The target is endoribonuclease YbeY from Oscillatoriophycideae.

Target sequence: MDCEIFVENNSGLDLPELAIAPWENHLNRWLGELAGELPPADGYELTLRFTHDGEIQALNHQYRQKDQPTDVLSFAALEDNFGSPLPPGEALYLGDIIVSVDTAQRQAQEQNHSLQTELGWLVSHGLLHLLGWDHPDEDQLLQMLNRQGVLLRNVQLIP

Starting minibinder sequence: MTLAEELQIAYREAIAIRRDGAHESKRVVKEHPELKDEYAEIVKKATDNVIFYKFLYLQALKNQ

Modelled complex:
């Protein structure tokens, strides 16, 4: 499976947990694990942006009409229902995952685990939302969390 | 062509421009690491445009 992951660090922080290559590798492996849930395509693309509370609050306000920070936002391309097949050889864009590192740091501390682990939970959550997962009730939330756990274990972000 | 159809094209073009920019950034920064911050800003702005045109396209669909 041909996947191209674009990782951007707009957090203002230079932390090893934000290194580009590990996140490219994690997301590539996760898309391989999730391949049966992807529309058929010659390749896939997505963007992961690490950011700060100020930017994610502005995005949340502008695009979700909520003037507050959040931990993760996903802008799924698949929800657009493009309707037309892509030209041969063209990769299917899955969308954008935006994570506030500021919020992730606070949540990691509250949850008593590493920033790297917290980012794993947030990025995997955003990825599943790009693929159409949602959790309107407790059962679907549990299914989503269980699937995220499998993804995180596959890349040793949790035991 | 409807406004929504025009914006869908613009959205697909924004995705392609971002992809090309990200590839160019990798090539140039490998040879010229001093341009890393300049190219990171270019790619960031390209991603901002992808998100922006997605929003405009969805708004146009609602208004049909």
């Amino acid at each position: 499976m041909d996947c191209e992951i674009f990782v951007e660090n707009n957090s203002g922080l230079d932390l090893p947990e934000l290194a580009i290559a590990p996140w490219e590798n994690h997301l590539n492996r996760w898309l391989g694990e999730l391949a049966g849930e992807l529309p058929p395509a010659d390749g896939y693309e997505l963007t992961l942006r690490f950011t700060h509370d100020g930017e994610i609050q502005a995005l949340n306000h502008q695009y979700r009409q909520k003037d507050q920070p959040t931990d993760v936002l996903s802008f799924a391309a698949l929800e657009d229902n493009f309707g037309s097949p892509l030209p041969p050889g063209e990769a299917l864009y899955l969308g954008d995952i935006i994570v506030s590192v500021d919020t992730a740091q606070r949540q990691a501390q509250e949850q008593n685990h590493s920033l790297q682990t917290e980012l794993g939970w947030l990025v995997s959550h955003g990825l599943l939302h790009l693929l159409g997962w949602d959790h309107p009730d407790e059962d679907q939330l549990l299914q989503m969390l269980n699937r995220q756990g499998v993804l995180l274990r596959n890349v040793q972000l949790i035991p | 062509m409807t406004l929504a159809e025009e914006l869908q094209i613009a959205y697909r073009e924004a995705i392609a421009i971002r992809r090309d920019g990200a590839h160019e950034s990798k090539r140039v920064v490998k040879e010229h690491p001093e341009l890393k911050d300049e190219y990171a800003e270019i790619v960031k702005k390209a991603t901002d445009n992808v998100i922006f045109y997605k929003f405009l396209y969805l708004q146009a669909l609602k208004n049909q």

All structures and binding outcomes here are computed predictions, not measurements.

Problem: Is predicted binding increased, decreased or unchanged by Arg12Met and Ala22Pro in the starting binder?

Solution: Greatly decreased, so the start remains the baseline. Met12 gives up arginine's packing against target Phe82. Pro22 still meets target Phe6, but neighboring binder His23 stops packing against target Glu4. Proline may distort the first helix, though neither change is tested alone.

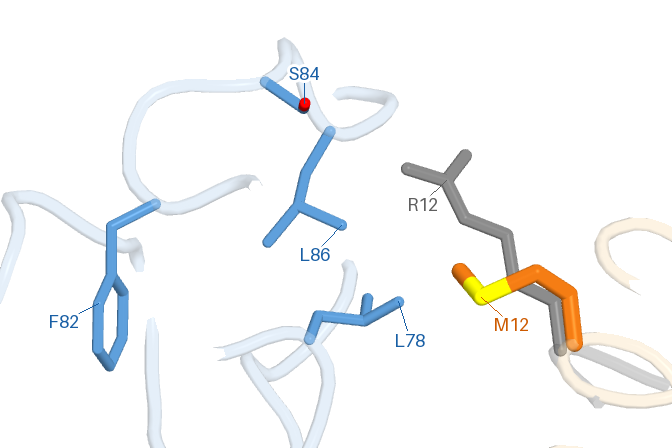
Arg12Met near target Phe82 and Leu86, with the old side chain gray, the new one orange and target residues blue. Here and below, any dashes link polar atoms that lie close in one sampled model; a bond that most other predictions lack is treated as absent in the text.

Problem: What do Arg18Gln and Val43Phe do to predicted affinity?

Solution: They lower it sharply. Gln18 keeps target Tyr93 and gains a hydrogen bond to Asp96, but leaves target Phe6 and Thr47. The bulky Phe43 now lies against those two and target Glu8, which loses its hydrogen bond to binder Thr47, possibly through crowding.

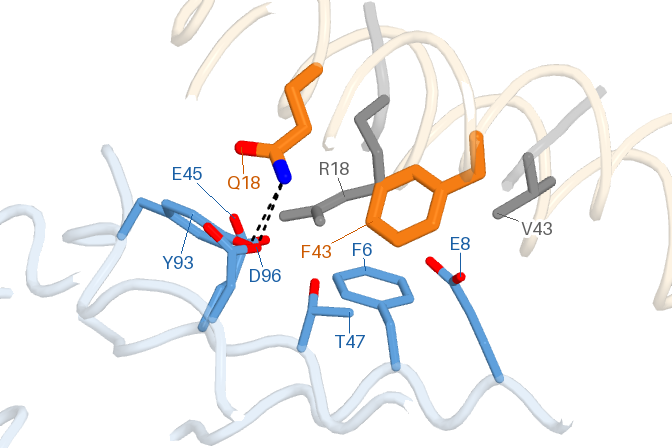
Arg18Gln and Val43Phe beside target Phe6, Glu8, Thr47 and Tyr93.

Problem: Do Lys44Glu and Ile51Glu reduce the binder's modelled hold?

Solution: Yes, severely, and no reliable pose emerges. In the baseline, Lys44 pairs with target Glu55, while Ile51 rests against target Tyr63, Phe75 and Asp96. Glutamates would plausibly repel both acids and put a charge against the aromatic rings.

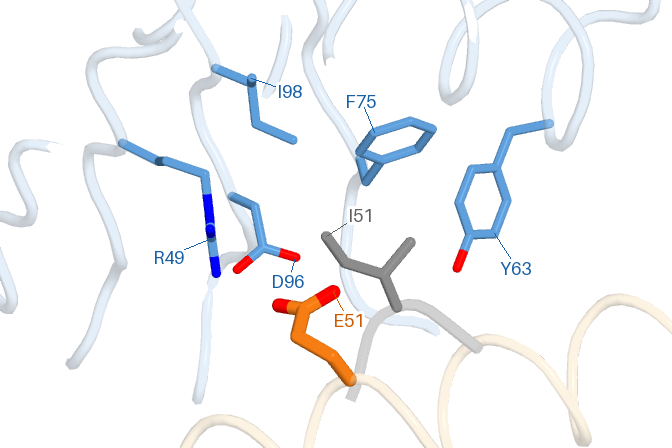
Ile51Glu among target Tyr63, Phe75 and Asp96.

Problem: How should the predicted effect of Arg18Gln, Asp20His and Phe55His on binding be classified?

Solution: As a decrease. Gln18 keeps the hydrogen bond to target Thr47 but loses Phe6 and Tyr93, suggesting that the longer side chain is useful. Binder position 20 makes no lasting contact either way, and His55 meets target Tyr63 as phenylalanine does.

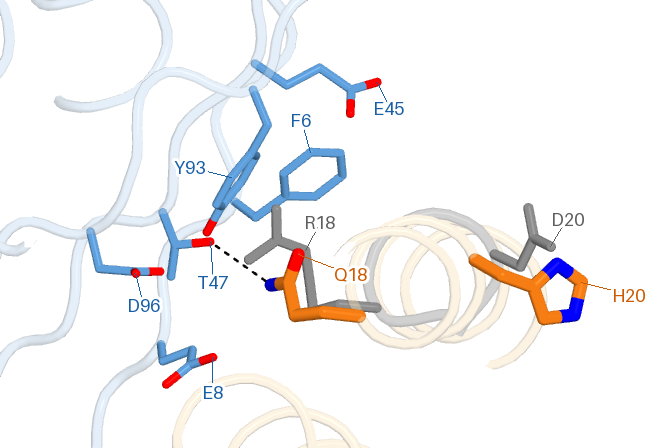
Arg18Gln and Asp20His, with target Phe6, Thr47 and Tyr93.

Problem: What happens to computed affinity with Ile15His and Thr47Lys?

Solution: It falls steeply, and the variant cannot be placed with confidence. Baseline Ile15 leans on target Tyr93, and binder Thr47 hydrogen bonds to target Glu8 while touching Arg49. Histidine may be too polar for the first site, and lysine may repel that arginine.

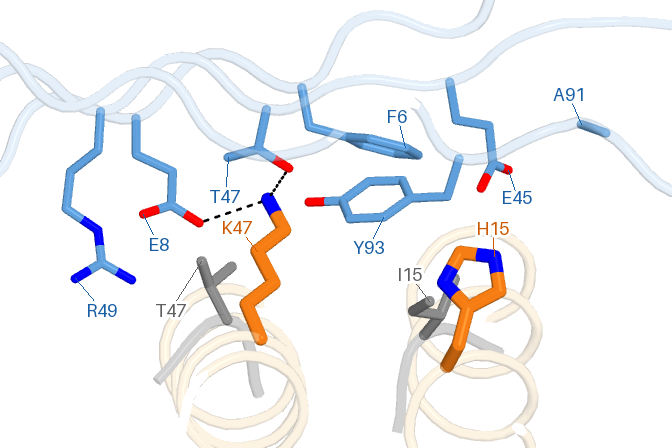
Thr47Lys and Ile15His near target Glu8, Arg49 and Tyr93.

Problem: Are Arg18Gln and Ile51Val expected to loosen the hold?

Solution: Yes, greatly, leaving no dependable pose. Both changes shorten side chains that lie against target aromatics: Arg18 against Phe6 and Tyr93, Ile51 against Tyr63 and Phe75. This may weaken an anchor on each helix at once.

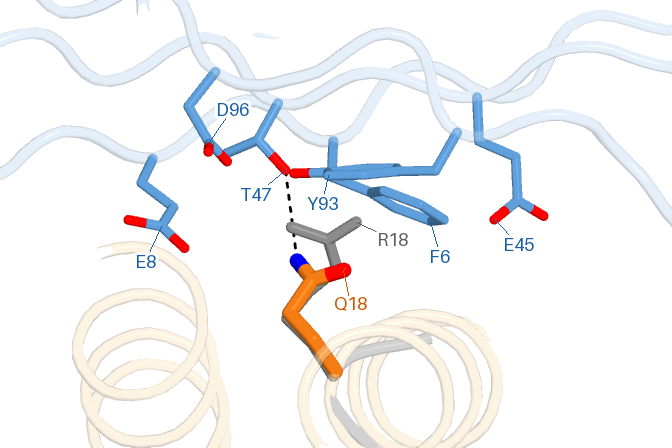
Arg18Gln beside target Phe6, Thr47 and Tyr93.

Problem: Do His23Arg and Lys54Arg leave predicted binding increased, decreased or unchanged?

Solution: Greatly increased, and this variant becomes the baseline. Arg23 replaces a hydrogen bond to target Glu4 with a salt bridge and also reaches Phe6. Arg54 retains target Phe75 and the hydrogen bond to Ala76's backbone, while its salt bridge moves from Glu79 to Asp80. Arginine's reach and charge seem to suit these acidic sites, despite nearby target Arg64, but the credit belongs to the pair.

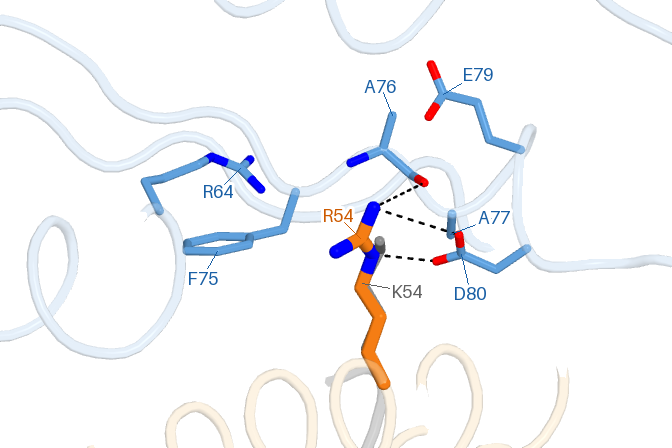
Lys54Arg with target Phe75, Ala76, Glu79 and Asp80.

Problem: What do Ile51Val, Phe52Ile and Arg54Tyr do to this baseline's predicted affinity?

Solution: They lower it sharply. Val51 keeps target Phe75 but loses Tyr63 and Asp96. Tyr54 preserves the bond to target Ala76 but, being uncharged, forfeits the Asp80 salt bridge. Both losses probably matter, whereas binder position 52 only grazes target Tyr63 before and after.

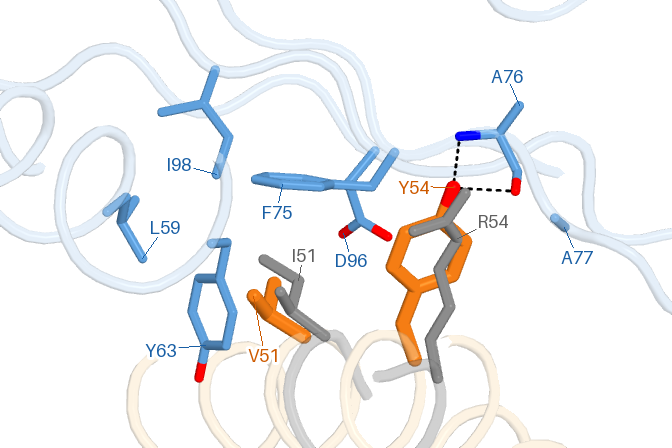
Arg54Tyr and Ile51Val near target Tyr63, Phe75 and Ala76.

Problem: Do Arg19Val, Ala22Ile and Lys44Asp weaken the modelled grip?

Solution: Yes, severely, and the pose is uncertain. The changes remove the positive charges that pair binder Arg19 with target Glu45 and binder Lys44 with target Glu55. Isoleucine may also be too large where Ala22 meets target Phe6.

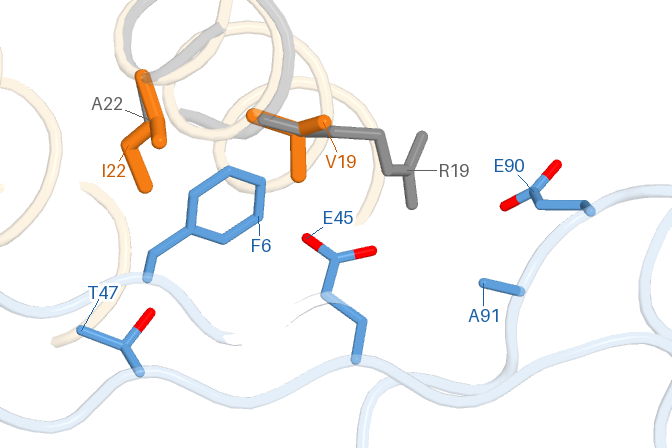
Arg19Val and Ala22Ile laid onto the earlier design's pose, near target Phe6 and Glu45.

Problem: Is computed binding higher, lower or unchanged with Tyr11Phe, Ile51Thr and Arg54Gly?

Solution: Lower. Phe11 trades a hydrogen bond to target Asp80 for packing against Ala77 and Phe82. Thr51 keeps target Tyr63 and Phe75 and hydrogen bonds to Asp96. Gly54 loses all of arginine's contacts and may destabilize the second helix, making it a plausible contributor.

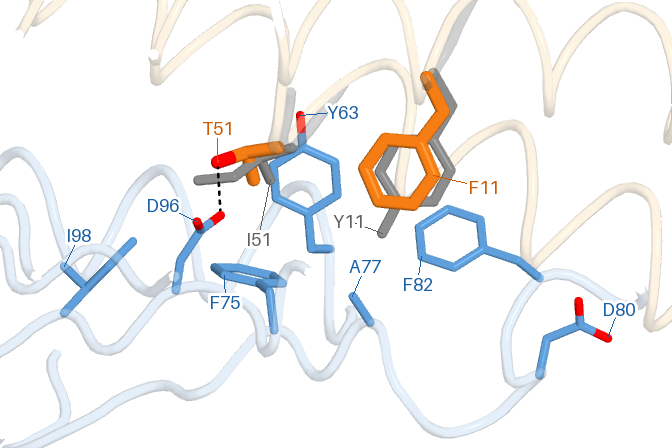
Ile51Thr and Tyr11Phe with target Phe75, Asp80, Phe82 and Asp96.

Problem: How does predicted affinity respond to Arg12Leu, Ile15Tyr and Leu58Asn?

Solution: It drops. Leu12 touches target Pro85 without arginine's bond to its backbone. Tyr15 keeps target Tyr93 and adds Pro85, Leu86 and a hydrogen bond to Glu45, while Asn58 hydrogen bonds to target Asp80. Binder Arg18 loses its salt bridge to target Glu45, but other bridges form, so the contacts offer no clear explanation.

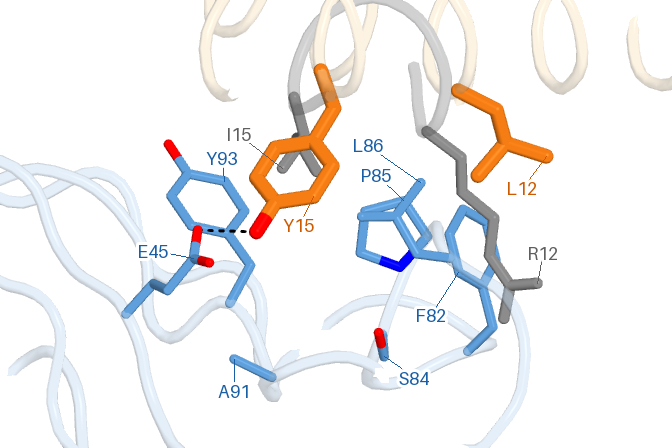
Ile15Tyr and Arg12Leu near target Glu45, Pro85 and Tyr93.

Problem: Do Gln8Arg, Ala16Lys and Val43Tyr reduce the expected hold?

Solution: Yes, by a wide margin. Arg8 loses glutamine's hydrogen bonds to target Phe82 and Ser84, and Lys16 finds no stable partner. Tyr43 spreads across target Phe6, Glu8 and Thr47, while binder Arg18 and Arg19 lose contacts. As with Phe43, a large ring may crowd its neighbors.

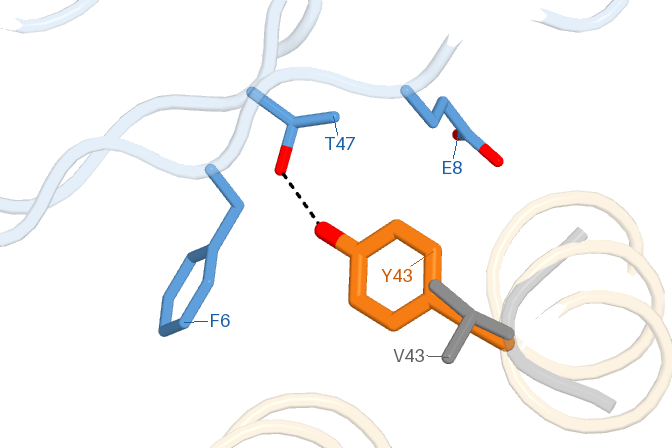
Val43Tyr with target Phe6, Glu8 and Thr47.

Problem: Is predicted binding increased, decreased or unchanged by Arg18Lys, Phe52Trp and Phe55His?

Solution: Increased, and all three join the baseline. Lys18 keeps the bond to target Thr47, exchanges salt bridges with Glu45 and Asp96 for one with Glu8, and shifts its packing from Tyr93 to Phe6. The larger Trp52 settles against target Tyr63, which Phe52 only brushes, and His55 stays on that ring. Fuller aromatic packing may help, but no change is isolated, and Phe55His also appears in an earlier losing variant.

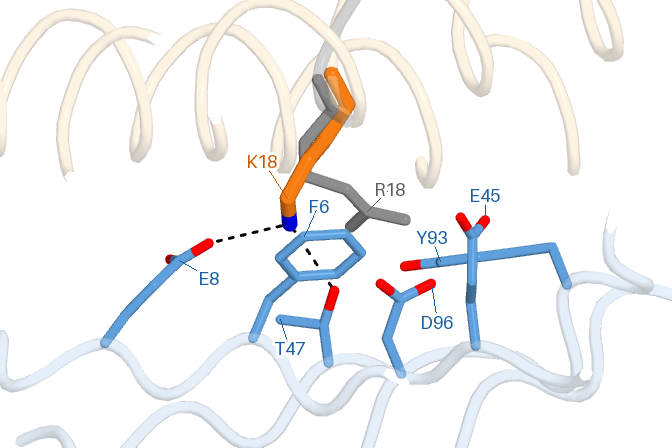
Arg18Lys among target Phe6, Glu8, Glu45 and Thr47.

Problem: What do Gln8Asn and Tyr57His do to computed affinity?

Solution: Nothing meaningful, so the baseline stands. Binder position 8 now has no persistent contact with either side chain. His57 adds a hydrogen bond to target Asp80, perhaps worth little in competition with water.

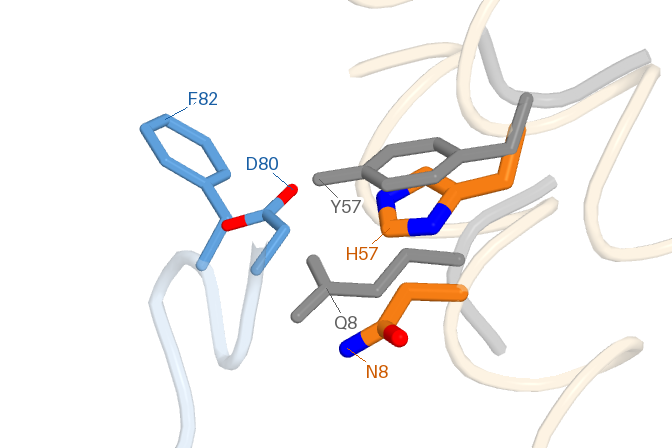
Tyr57His and Gln8Asn with target Asp80 and Phe82.

Problem: Do Lys44His and Ile51Ser loosen the predicted hold?

Solution: Yes, greatly. His44 hydrogen bonds to target Glu8 and Glu55 but lacks lysine's salt bridge to the latter. Small, polar Ser51 keeps only target Tyr63, and binder Lys18 loses its bridge to target Glu8. The new hydrogen bonds apparently cannot replace charge pairing and nonpolar packing.

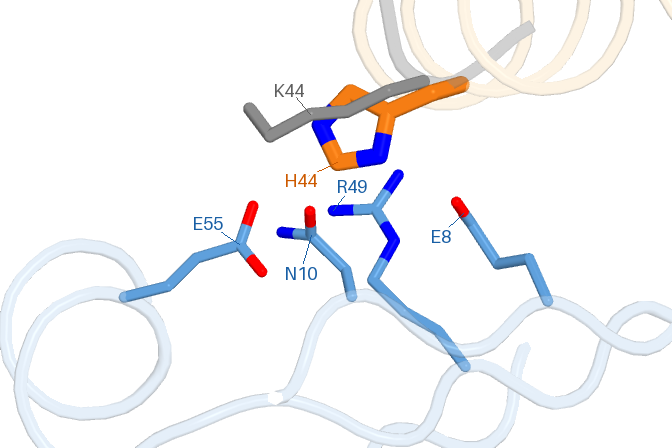
Lys44His beside target Glu8, Asn10, Arg49 and Glu55.

Problem: How should the modelled effect of Arg12Asn, Ile51Tyr and Trp52Tyr on binding be classified?

Solution: As a large decrease. Binder position 12 stays peripheral. Tyr51 adds target Leu59, Ile98 and a hydrogen bond to Asp96, yet Tyr52 scarcely reaches target Tyr63, and binder Lys18 loses target Phe6 and Glu8. Tyr51 may overfill its site and shift the binder.

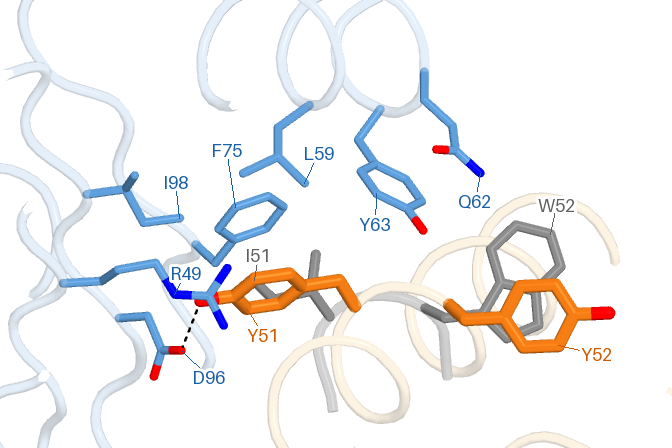
Ile51Tyr and Trp52Tyr near target Leu59, Tyr63, Phe75 and Asp96.

Problem: What do Arg12Lys and Asp48Ser do to predicted affinity?

Solution: They lower it. Binder position 12 only skims the target with either residue. Ser48 loses aspartate's salt bridge to target Arg49, the likelier cause, even though it also removes a negative charge near target Glu55.

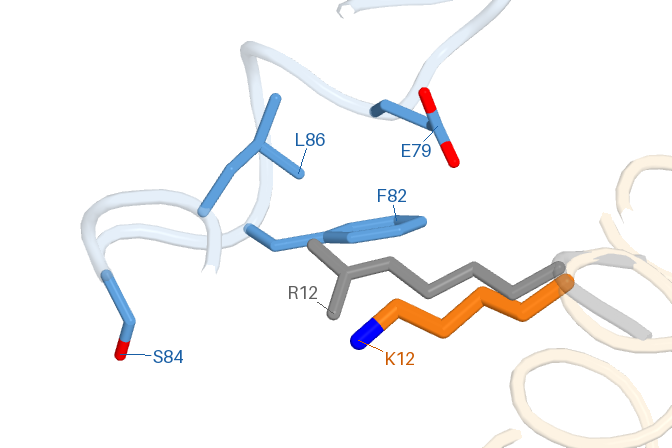
Arg12Lys with target Glu79, Phe82 and Leu86.

The best design overall carries Arg18Lys, His23Arg, Phe52Trp, Lys54Arg and Phe55His. It is predicted to bind far better than the start, with a confidently modelled interface.

Final sequence: MTLAEELQIAYREAIAIKRDGARESKRVVKEHPELKDEYAEIVKKATDNVIWYRHLYLQALKNQ

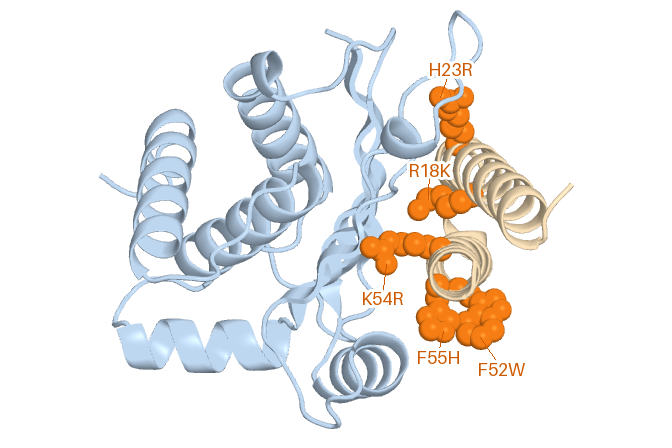
The final complex, with the target pale blue, the binder pale orange and side chains that differ from the start as orange spheres.

The predictions favor a binder that covers the target's aromatic residues and meets the surrounding acids with long, positive side chains. On the first helix, Lys18, Arg19 and Arg23 pair with target Glu8, Glu45 and Glu4, while nonpolar Ile15 covers target Tyr93 and small Ala22 fits against target Phe6. On the second, Lys44 and Asp48 pair with target Glu55 and Arg49, and binder Thr47 offers a hydroxyl to target Glu8. Ile51 sits against target Tyr63 and Phe75, supported by the rings of Trp52 and His55, and by Arg54, which bonds to the backbone of target Ala76.

Every variant replacing binder Ile51 fares worse. The predictions also disfavor variants with glutamine at binder position 18, proline or extra bulk at 22, an aromatic ring at 43, or loss of the original charge at 19, 44, 48 or 54. These preferences are inferred from combined changes, and extra contacts alone do not ensure better predicted binding.